Substitutions in a nanobody against an SGNH/GDSL hydrolase

The target was an SGNH/GDSL hydrolase family protein from Enterobacterales.

Target sequence: MIISLGTNDFVQYGSDEWLKYYSLVFQFIAEIQSENPLATIVWISPPHLKNPEHERYLIHTRHIIKHSAMLLNIHYLDINQPHILGTQWQSVIHNETVRTDDGIHITRKGGVRVIREVVKILNGQD

Starting nanobody, numbered sequentially rather than by an antibody scheme: EVQLVESGGGLVQAGGSLRLSCVASGIKLRTNAIAWYRQPPGNERDWVATIYRDRILYADSVKGRFTVSRDNAKNTLYLQMNSLEPEDTATYYCWDIQKNIWGQGTLVTVSS

The two are predicted to dock like this:
Amino acid sequence: MIISLGTNDFVQYGSDEWLKYYSLVFQFIAEIQSENPLATIVWISPPHLKNPEHERYLIHTRHIIKHSAMLLNIHYLDINQPHILGTQWQSVIHNETVRTDDGIHITRKGGVRVIREVVKILNGQD
Amino acid sequence: EVQLVESGGGLVQAGGSLRLSCVASGIKLRTNAIAWYRQPPGNERDWVATIYRDRILYADSVKGRFTVSRDNAKNTLYLQMNSLEPEDTATYYCWDIQKNIWGQGTLVTVSS
């Protein structure tokens, strides 16, 4: 099972919204596992966004998702690595356009990089 | 009906040790994700550690010095704090992530 949520979830650290979001993410994963106890689950991290205000919130969103995934023993795929989408927002990596002009979405070529890493996890190669 | 109560805080010299307790009622700590947070004077709450079943995560600032353990029979979570430093001075809270319930906190003061 593959999860690609959180990219539009802007939470302020320490707020009531942050606390509720953390509880929601944790319970969401736990419910999926309860219904699918033998499934391999991969949560794909929110990508870096171009807008620095959104990016500032997403640091905390990624923290919640990553820690919930680690505690519940599911795979957290950080797609913000150099060989995938890069450690910063950039539209072009090694002559491939991986992000769209809107600063939010990834292109088909960016998606292939992500799916390649997901396949490694599903095949036990990660 | 769900309550978390921290205790064991106090004044300790730098380099010293304390063990904090978080006693739960209305939930079973064995099945819930429980975190330790701390709030230094005049600052926001900082994450310290989280336990869920047999998995424990630590903040980098406390790793190697703090240890979380759980006594399921007493429904109690412990935070063993060793090699305490003045920057560890804070009110320490336990938090049930799934129920979104906090304890009232216990104050730890580390003097130099």
């Amino acid at each position: 099972m593959i999860i690609s949520l959180g990219t539009n979830d802007f939470v302020q650290y320490g707020s009531d919204e942050w606390l509720k979001y953390y509880s929601l993410v944790f319970q969401f994963i736990a419910e999926i596992q309860s219904e699918n106890p033998l499934a391999t689950i991969v949560w794909i991290s929110p990508p870096h966004l171009k807008n620095p205000e959104h990016e500032r919130y997403l640091i905390h969103t990624r923290h919640i998702i990553k820690h919930s995934a680690m505690l519940l023993n599911i795979h957290y795929l950080d797609i913000n690595q150099p060989h995938i989408l890069g450690t910063q927002w950039q539209s072009v990596i090694h002559n491939e356009t991986v992000r769209t002009d809107d600063g939010i979405h990834i292109t088909r070529k960016g998606g292939v990089r992500v799916i390649r890493e997901v396949v490694k996890i599903l095949n036990g190669q990660d | 009906e769900v309550q978390l109560v921290e205790s064991g805080g106090g004044l300790v010299q730098a380099g010293g040790s304390l063990r904090l307790s978080c006693v739960a009622s209305g939930i079973k700590l064995r099945t819930n994700a429980i975190a330790w947070y701390r709030q230094p004077p005049g600052n926001e709450r900082d994450w310290v550690a989280t336990i869920y079943r047999d998995r424990i995560l630590y903040a980098d600032s406390v790793k190697g010095r703090f240890t979380v353990s759980r006594d399921n029979a007493k429904n109690t979570l412990y935070l063993q704090m060793n090699s305490l430093e003045p920057e560890d001075t804070a009110t320490y809270y336990c938090w049930d992530i799934q129920k979104n319930i906090w304890g009232q906190g216990t104050l730890v003061t580390v003097s130099s």

All structures and binding outcomes described here were computed, and none was measured.

The first mutant, Y52K in CDR2, ranked lower than the starting nanobody, which remained the reference. The tyrosine had rested against a hydrophobic patch formed by target F26, L71 and L72. Lysine reached the same residues, and binder R55 even gained a hydrogen bond to the backbone of target M70. A flexible chain with a charged tip was probably a poorer cover for this patch than a flat ring.

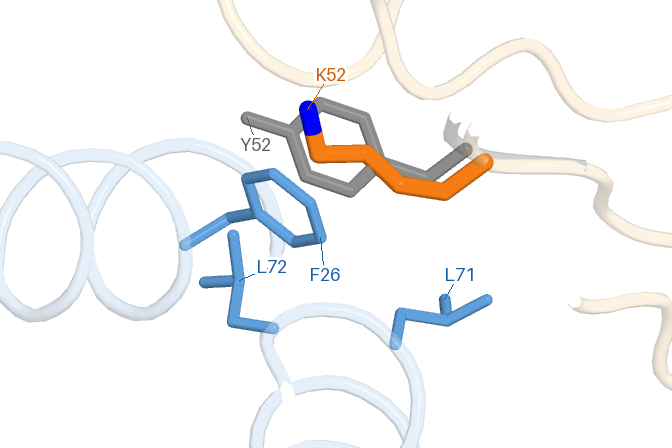
Y52K beside target F26, L71 and L72, with the old side chain in gray, the new one in orange and the target residues in blue. In every panel, a dashed line is a polar contact in that particular model; the description keeps to bonds found in a majority of the models.

Y52F/L57M/Q98H also ranked lower. Besides altering the ring at 52, it replaced the CDR2 leucine lying against target H67, M70 and L71, and the CDR3 glutamine lying against target F26 and Q27. The mutant could not be placed reliably on the target, so there were no new contacts to show which substitution was responsible.

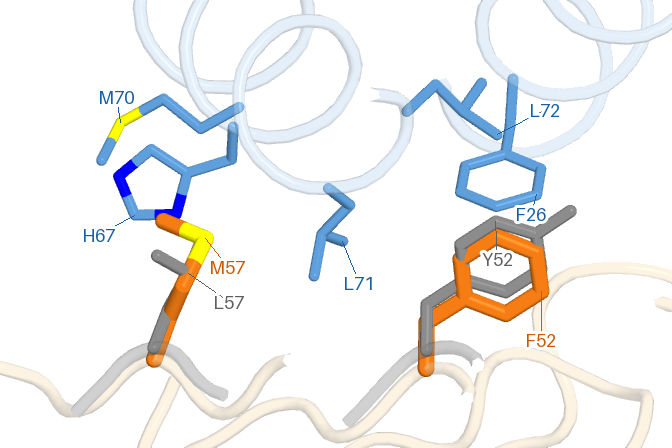
Y52F and L57M with target F26, H67, M70, L71 and L72.

Y52D/R55Y/L57M was predicted to be very harmful, and its position on the target was uncertain. In the reference, binder Y52, R55 and L57 all converged on target L71, with R55 also touching target N73. Putting a short, charged aspartate on the hydrophobic patch was a plausible cause, although its effect could not be separated from the other two.

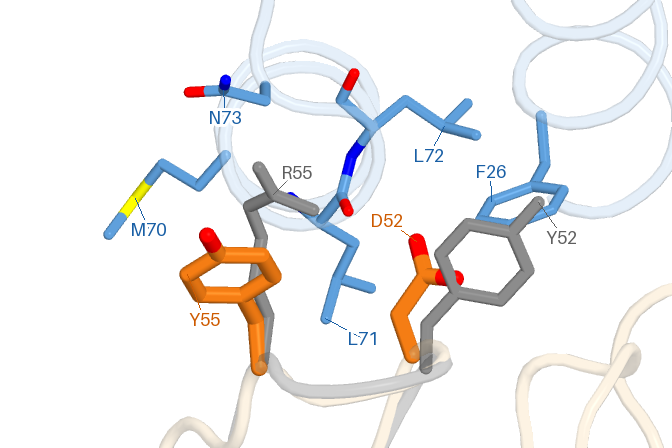
R55Y and Y52D, superimposed on the reference pose, with target F26, M70, L71, L72 and N73.

Y52F/R55N/Q98V ranked higher and became the reference. F52 kept the tyrosine's contacts with target F26, L71 and L72. Where arginine had simply leaned on target L71 and N73, N55 stayed against L71 and formed hydrogen bonds to its backbone and to N73. A short amide seemed well suited to this spot, where a target helix gives way to a loop. In CDR3, V98 preserved the packing against target F26 and Q27 and added a backbone hydrogen bond to target S23. The new hydrogen bonds may have contributed, but the gain belonged to the three substitutions together.

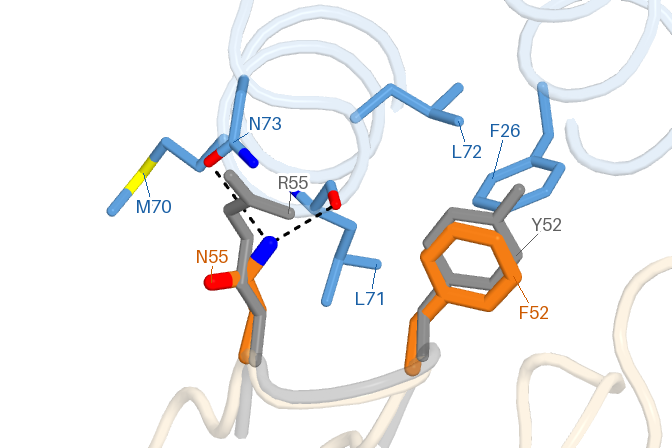
Y52F and R55N with target F26, M70, L71, L72 and N73.

F52L ranked far lower than this new reference. The phenylalanine had spanned target F26, L71 and L72, whereas the leucine mutant gave no dependable complex. Since leucine is also nonpolar, hydrophobicity alone appeared insufficient here. Together with the lysine result, this suggested that the patch called for the breadth and flatness of an aromatic ring.

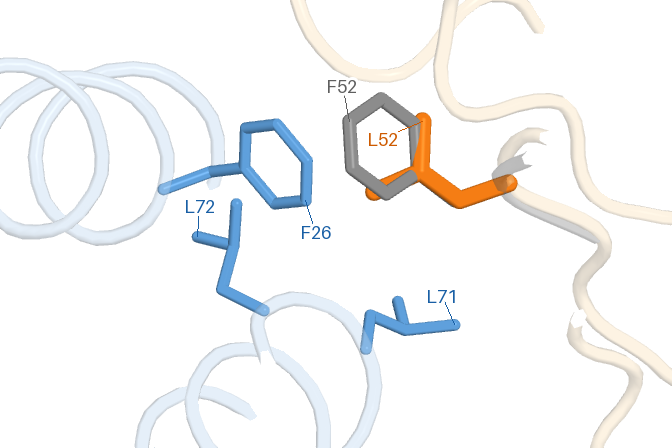
F52L, superimposed on the reference pose, with target F26, L71 and L72.

In CDR3, I97F was predicted to be strongly harmful. The isoleucine had been nestled against target Y22 and F26, and with phenylalanine the nanobody had no well-defined placement. Aromatic neighbours can welcome another ring, but there may have been too little room here for a larger, rigid side chain.

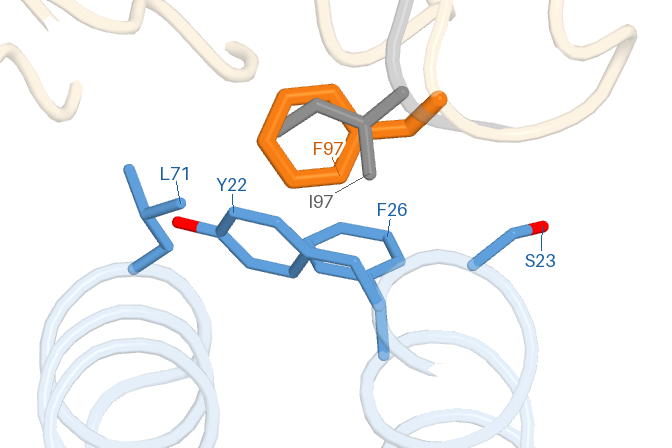
I97F with target Y22, S23, F26 and L71.

N55G/I97L/N100K ranked far below the reference and yielded no trustworthy pose. Glycine removed the amide that had engaged target L71 and N73, while leucine shifted the branch point of the side chain facing target Y22 and F26. Binder N100 had only grazed target L19 and K20, and a lysine there could have brought like charges together. Any of these changes might have contributed.

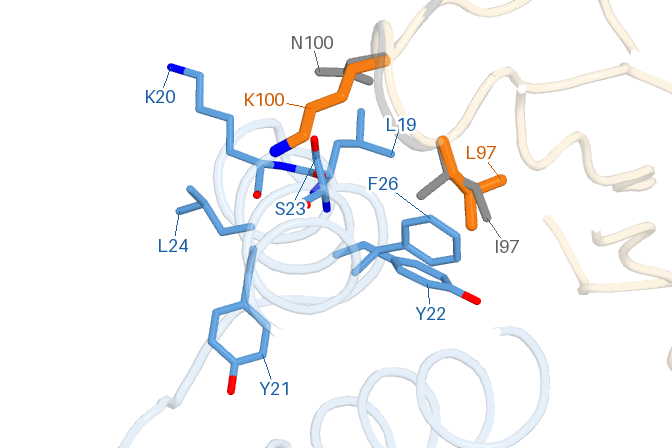
I97L and N100K, superimposed on the reference pose, with target residues including L19, K20, Y22, S23 and F26.

The combination N55L/W95F/V98T was predicted to do considerable harm. It took away the hydrogen-bonding group at 55, shrank the ring that had met target L19 and Y22, and introduced a hydroxyl where valine had touched target F26 and Q27. The resulting complex was too uncertain to apportion the loss.

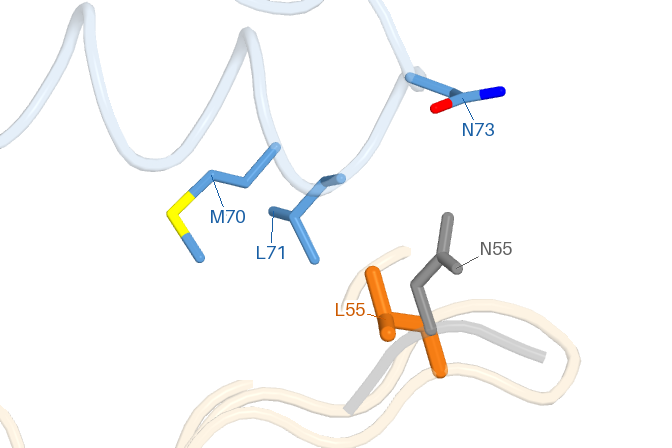
N55L with target M70, L71 and N73.

W95L on its own was predicted to be helpful, and it joined Y52F/R55N/Q98V in the reference. The CDR3 tryptophan had contacted both L19 and Y22 of the target, while leucine retained only L19. The contacts therefore did not explain the gain. One possibility was that a smaller side chain let the surrounding nanobody surface settle more comfortably against the target helix.

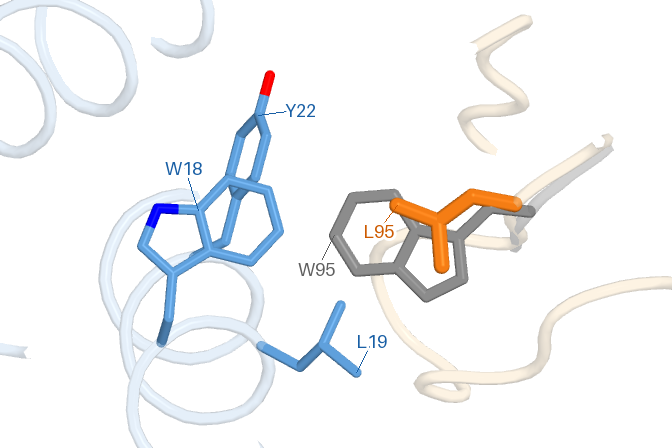
W95L with target W18, L19 and Y22.

Against that reference, F52M/L57Y/N100V ranked much lower, with no reliable arrangement of the two proteins. It removed the ring covering target F26, L71 and L72, placed a bulkier residue opposite target H67, M70 and L71, and replaced an asparagine that by now packed against target L19. Losing the ring at 52 fitted the earlier single substitutions there, though crowding at 57 or the valine at 100 could also have mattered.

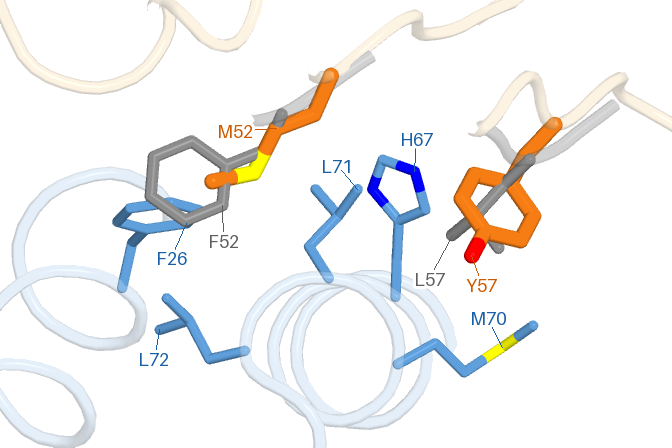
L57Y and F52M with target F26, H67, M70, L71 and L72.

A33L/F52G/I97V was predicted to be severely harmful, and no convincing complex emerged. Binder A33 in CDR1 and F52 had both touched target F26, while I97 in this reference rested on target Y22. Glycine and valine presumably left gaps that the larger residue at 33 could not fill, and that leucine may itself have been too big for its place.

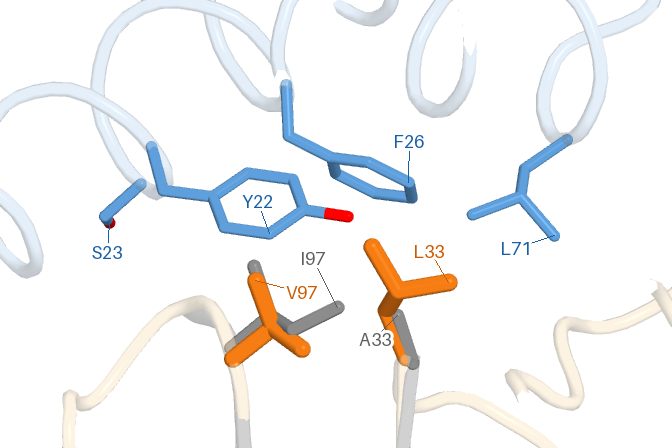
I97V and A33L, superimposed on the reference pose, with target Y22, S23, F26 and L71.

F52Y/N55R/N100F, which restored two starting residues and added a ring in CDR3, ranked far lower. Y52 covered the same patch as F52. R55 packed against target L71 and N73 and hydrogen-bonded to N73, but lacked the asparagine's bond to the L71 backbone. F100 reached target K20 as well as L19. Elsewhere, binder L95 lost its contact with target L19 as binder Y37 gained one, and binder W47 and I97 gained backbone hydrogen bonds to target Y13 and S23, respectively. The losses at 55 and 95 may have outweighed these additions, but the contacts did not readily account for so large a drop.

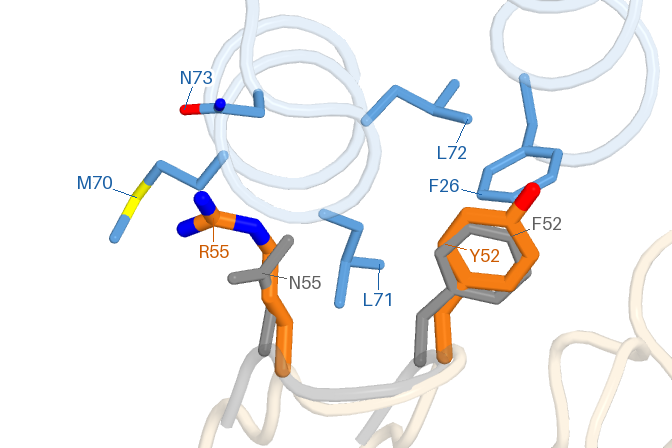
F52Y and N55R with target F26, M70, L71, L72 and N73.

The single substitution L57D was predicted to be highly harmful. Leucine had lain across target H67, M70 and L71, and the aspartate mutant could not be positioned with confidence. The two side chains branch alike, so the likely problem was the charge: a carboxylate is costly to strip of water against a largely nonpolar helix face.

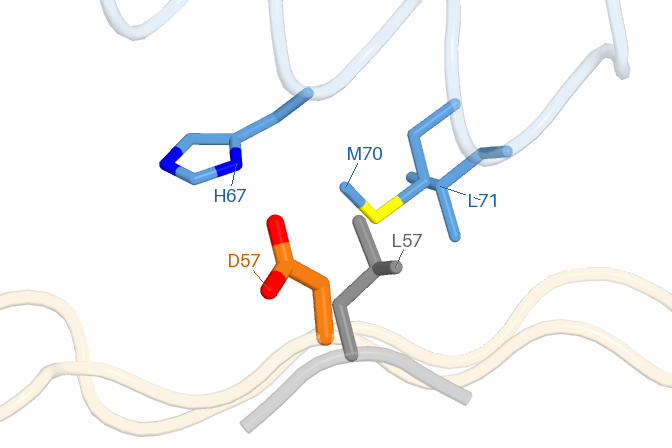
L57D with target H67, M70 and L71.

N100Q ranked higher and was carried into the reference. Asparagine had packed only against target L19, whereas glutamine extended to K20 and S23 as well. The extra methylene apparently provided the reach to follow the helix for another turn, while the neutral amide remained compatible with these polar neighbours. No new hydrogen bond was seen.

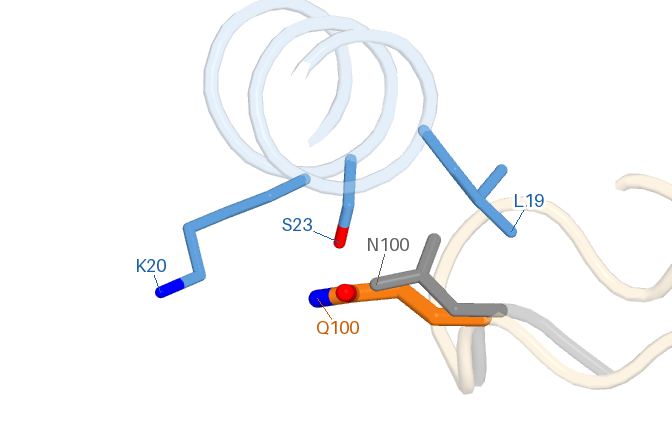
N100Q with target L19, K20 and S23.

N55L, this time alone, ranked far lower and left the nanobody without a credible pose. Leucine is close to asparagine in shape, but its side chain cannot form the hydrogen bonds to the target's L71 backbone and N73. This was the clearest indication that the polar group at 55 mattered, and it suggested that N55L could have been enough to cause the earlier drop with N55L/W95F/V98T.

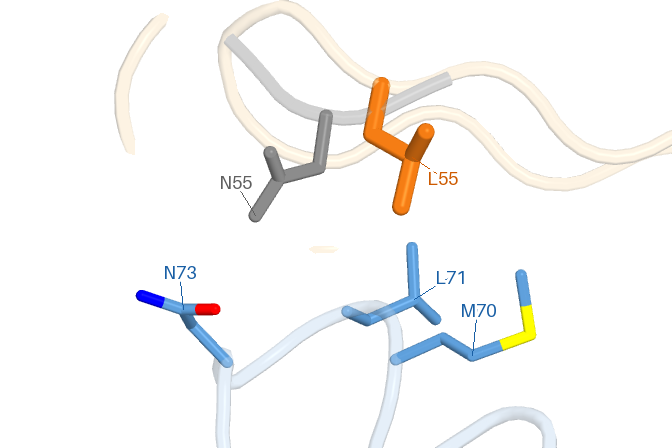
N55L beside target M70, L71 and N73.

I101V in CDR3 was predicted to be harmless, ranking about level with the reference, which was kept. Isoleucine had only brushed target L19, and valine made no consistent contact with the target. Trimming a side chain at the edge of the interface seemed to cost little.

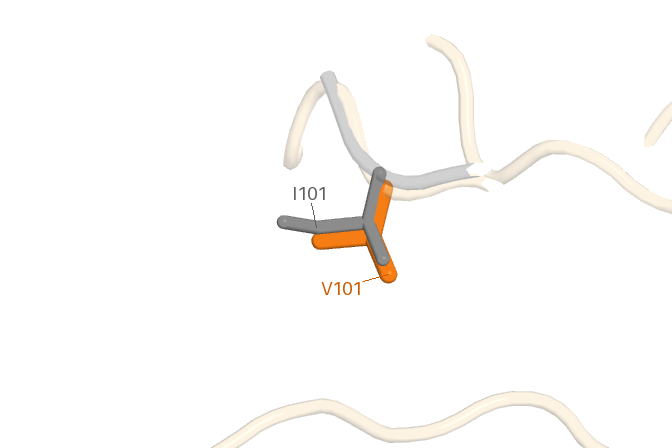
I101V, with no target residue near enough to be shown.

The best design overall was Y52F/R55N/W95L/Q98V/N100Q. It ranked far higher than the starting nanobody, and its interface was predicted with confidence.

Final sequence: EVQLVESGGGLVQAGGSLRLSCVASGIKLRTNAIAWYRQPPGNERDWVATIFRDNILYADSVKGRFTVSRDNAKNTLYLQMNSLEPEDTATYYCLDIVKQIWGQGTLVTVSS

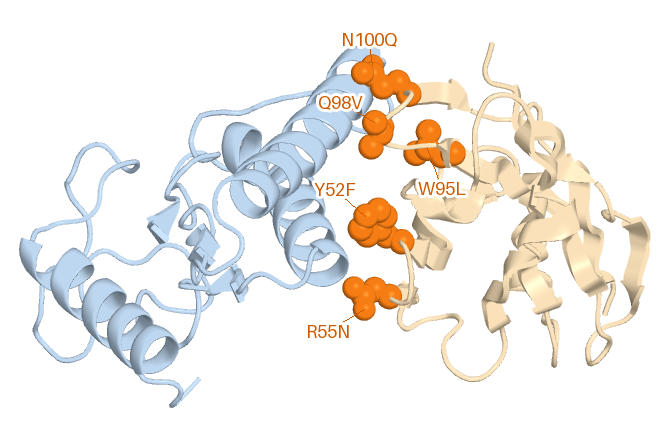
The whole final complex, with the target in pale blue, the nanobody in pale orange and the side chains that differ from the start as orange spheres.

Taken together, the predictions favored a binder that covered the target's hydrophobic helical surface with closely fitted side chains and met its edges with neutral amides. In CDR2, that meant an aromatic ring at 52, phenylalanine in the best design, over target F26, L71 and L72. It also meant leucine at 57 against target H67, M70 and L71, and asparagine at 55 to hydrogen-bond with the target's L71 backbone and N73.

In CDR3 they favored medium-sized aliphatic residues, with L95 on target L19, I97 on target Y22 and V98 on target F26 and Q27, although the valine was never tested alone. Glutamine at 100 extended the contact along target L19, K20 and S23. Around these, binder A33 touched target F26, and the framework supplied Y37 on target W18, R45 on Y13, W47 on H63 and H67, T50 on L71 and W102 on L19. Those framework residues were never varied, so their preferences remained unknown.

The predictions argued against lysine or leucine in place of the ring at 52, a negative charge at 57, a nonpolar replacement for the amide at 55, and extra bulk in the form of phenylalanine at 97 or tryptophan at 95. Added contacts alone did not ensure a higher rank, and the size and polarity of each side chain appeared to matter more.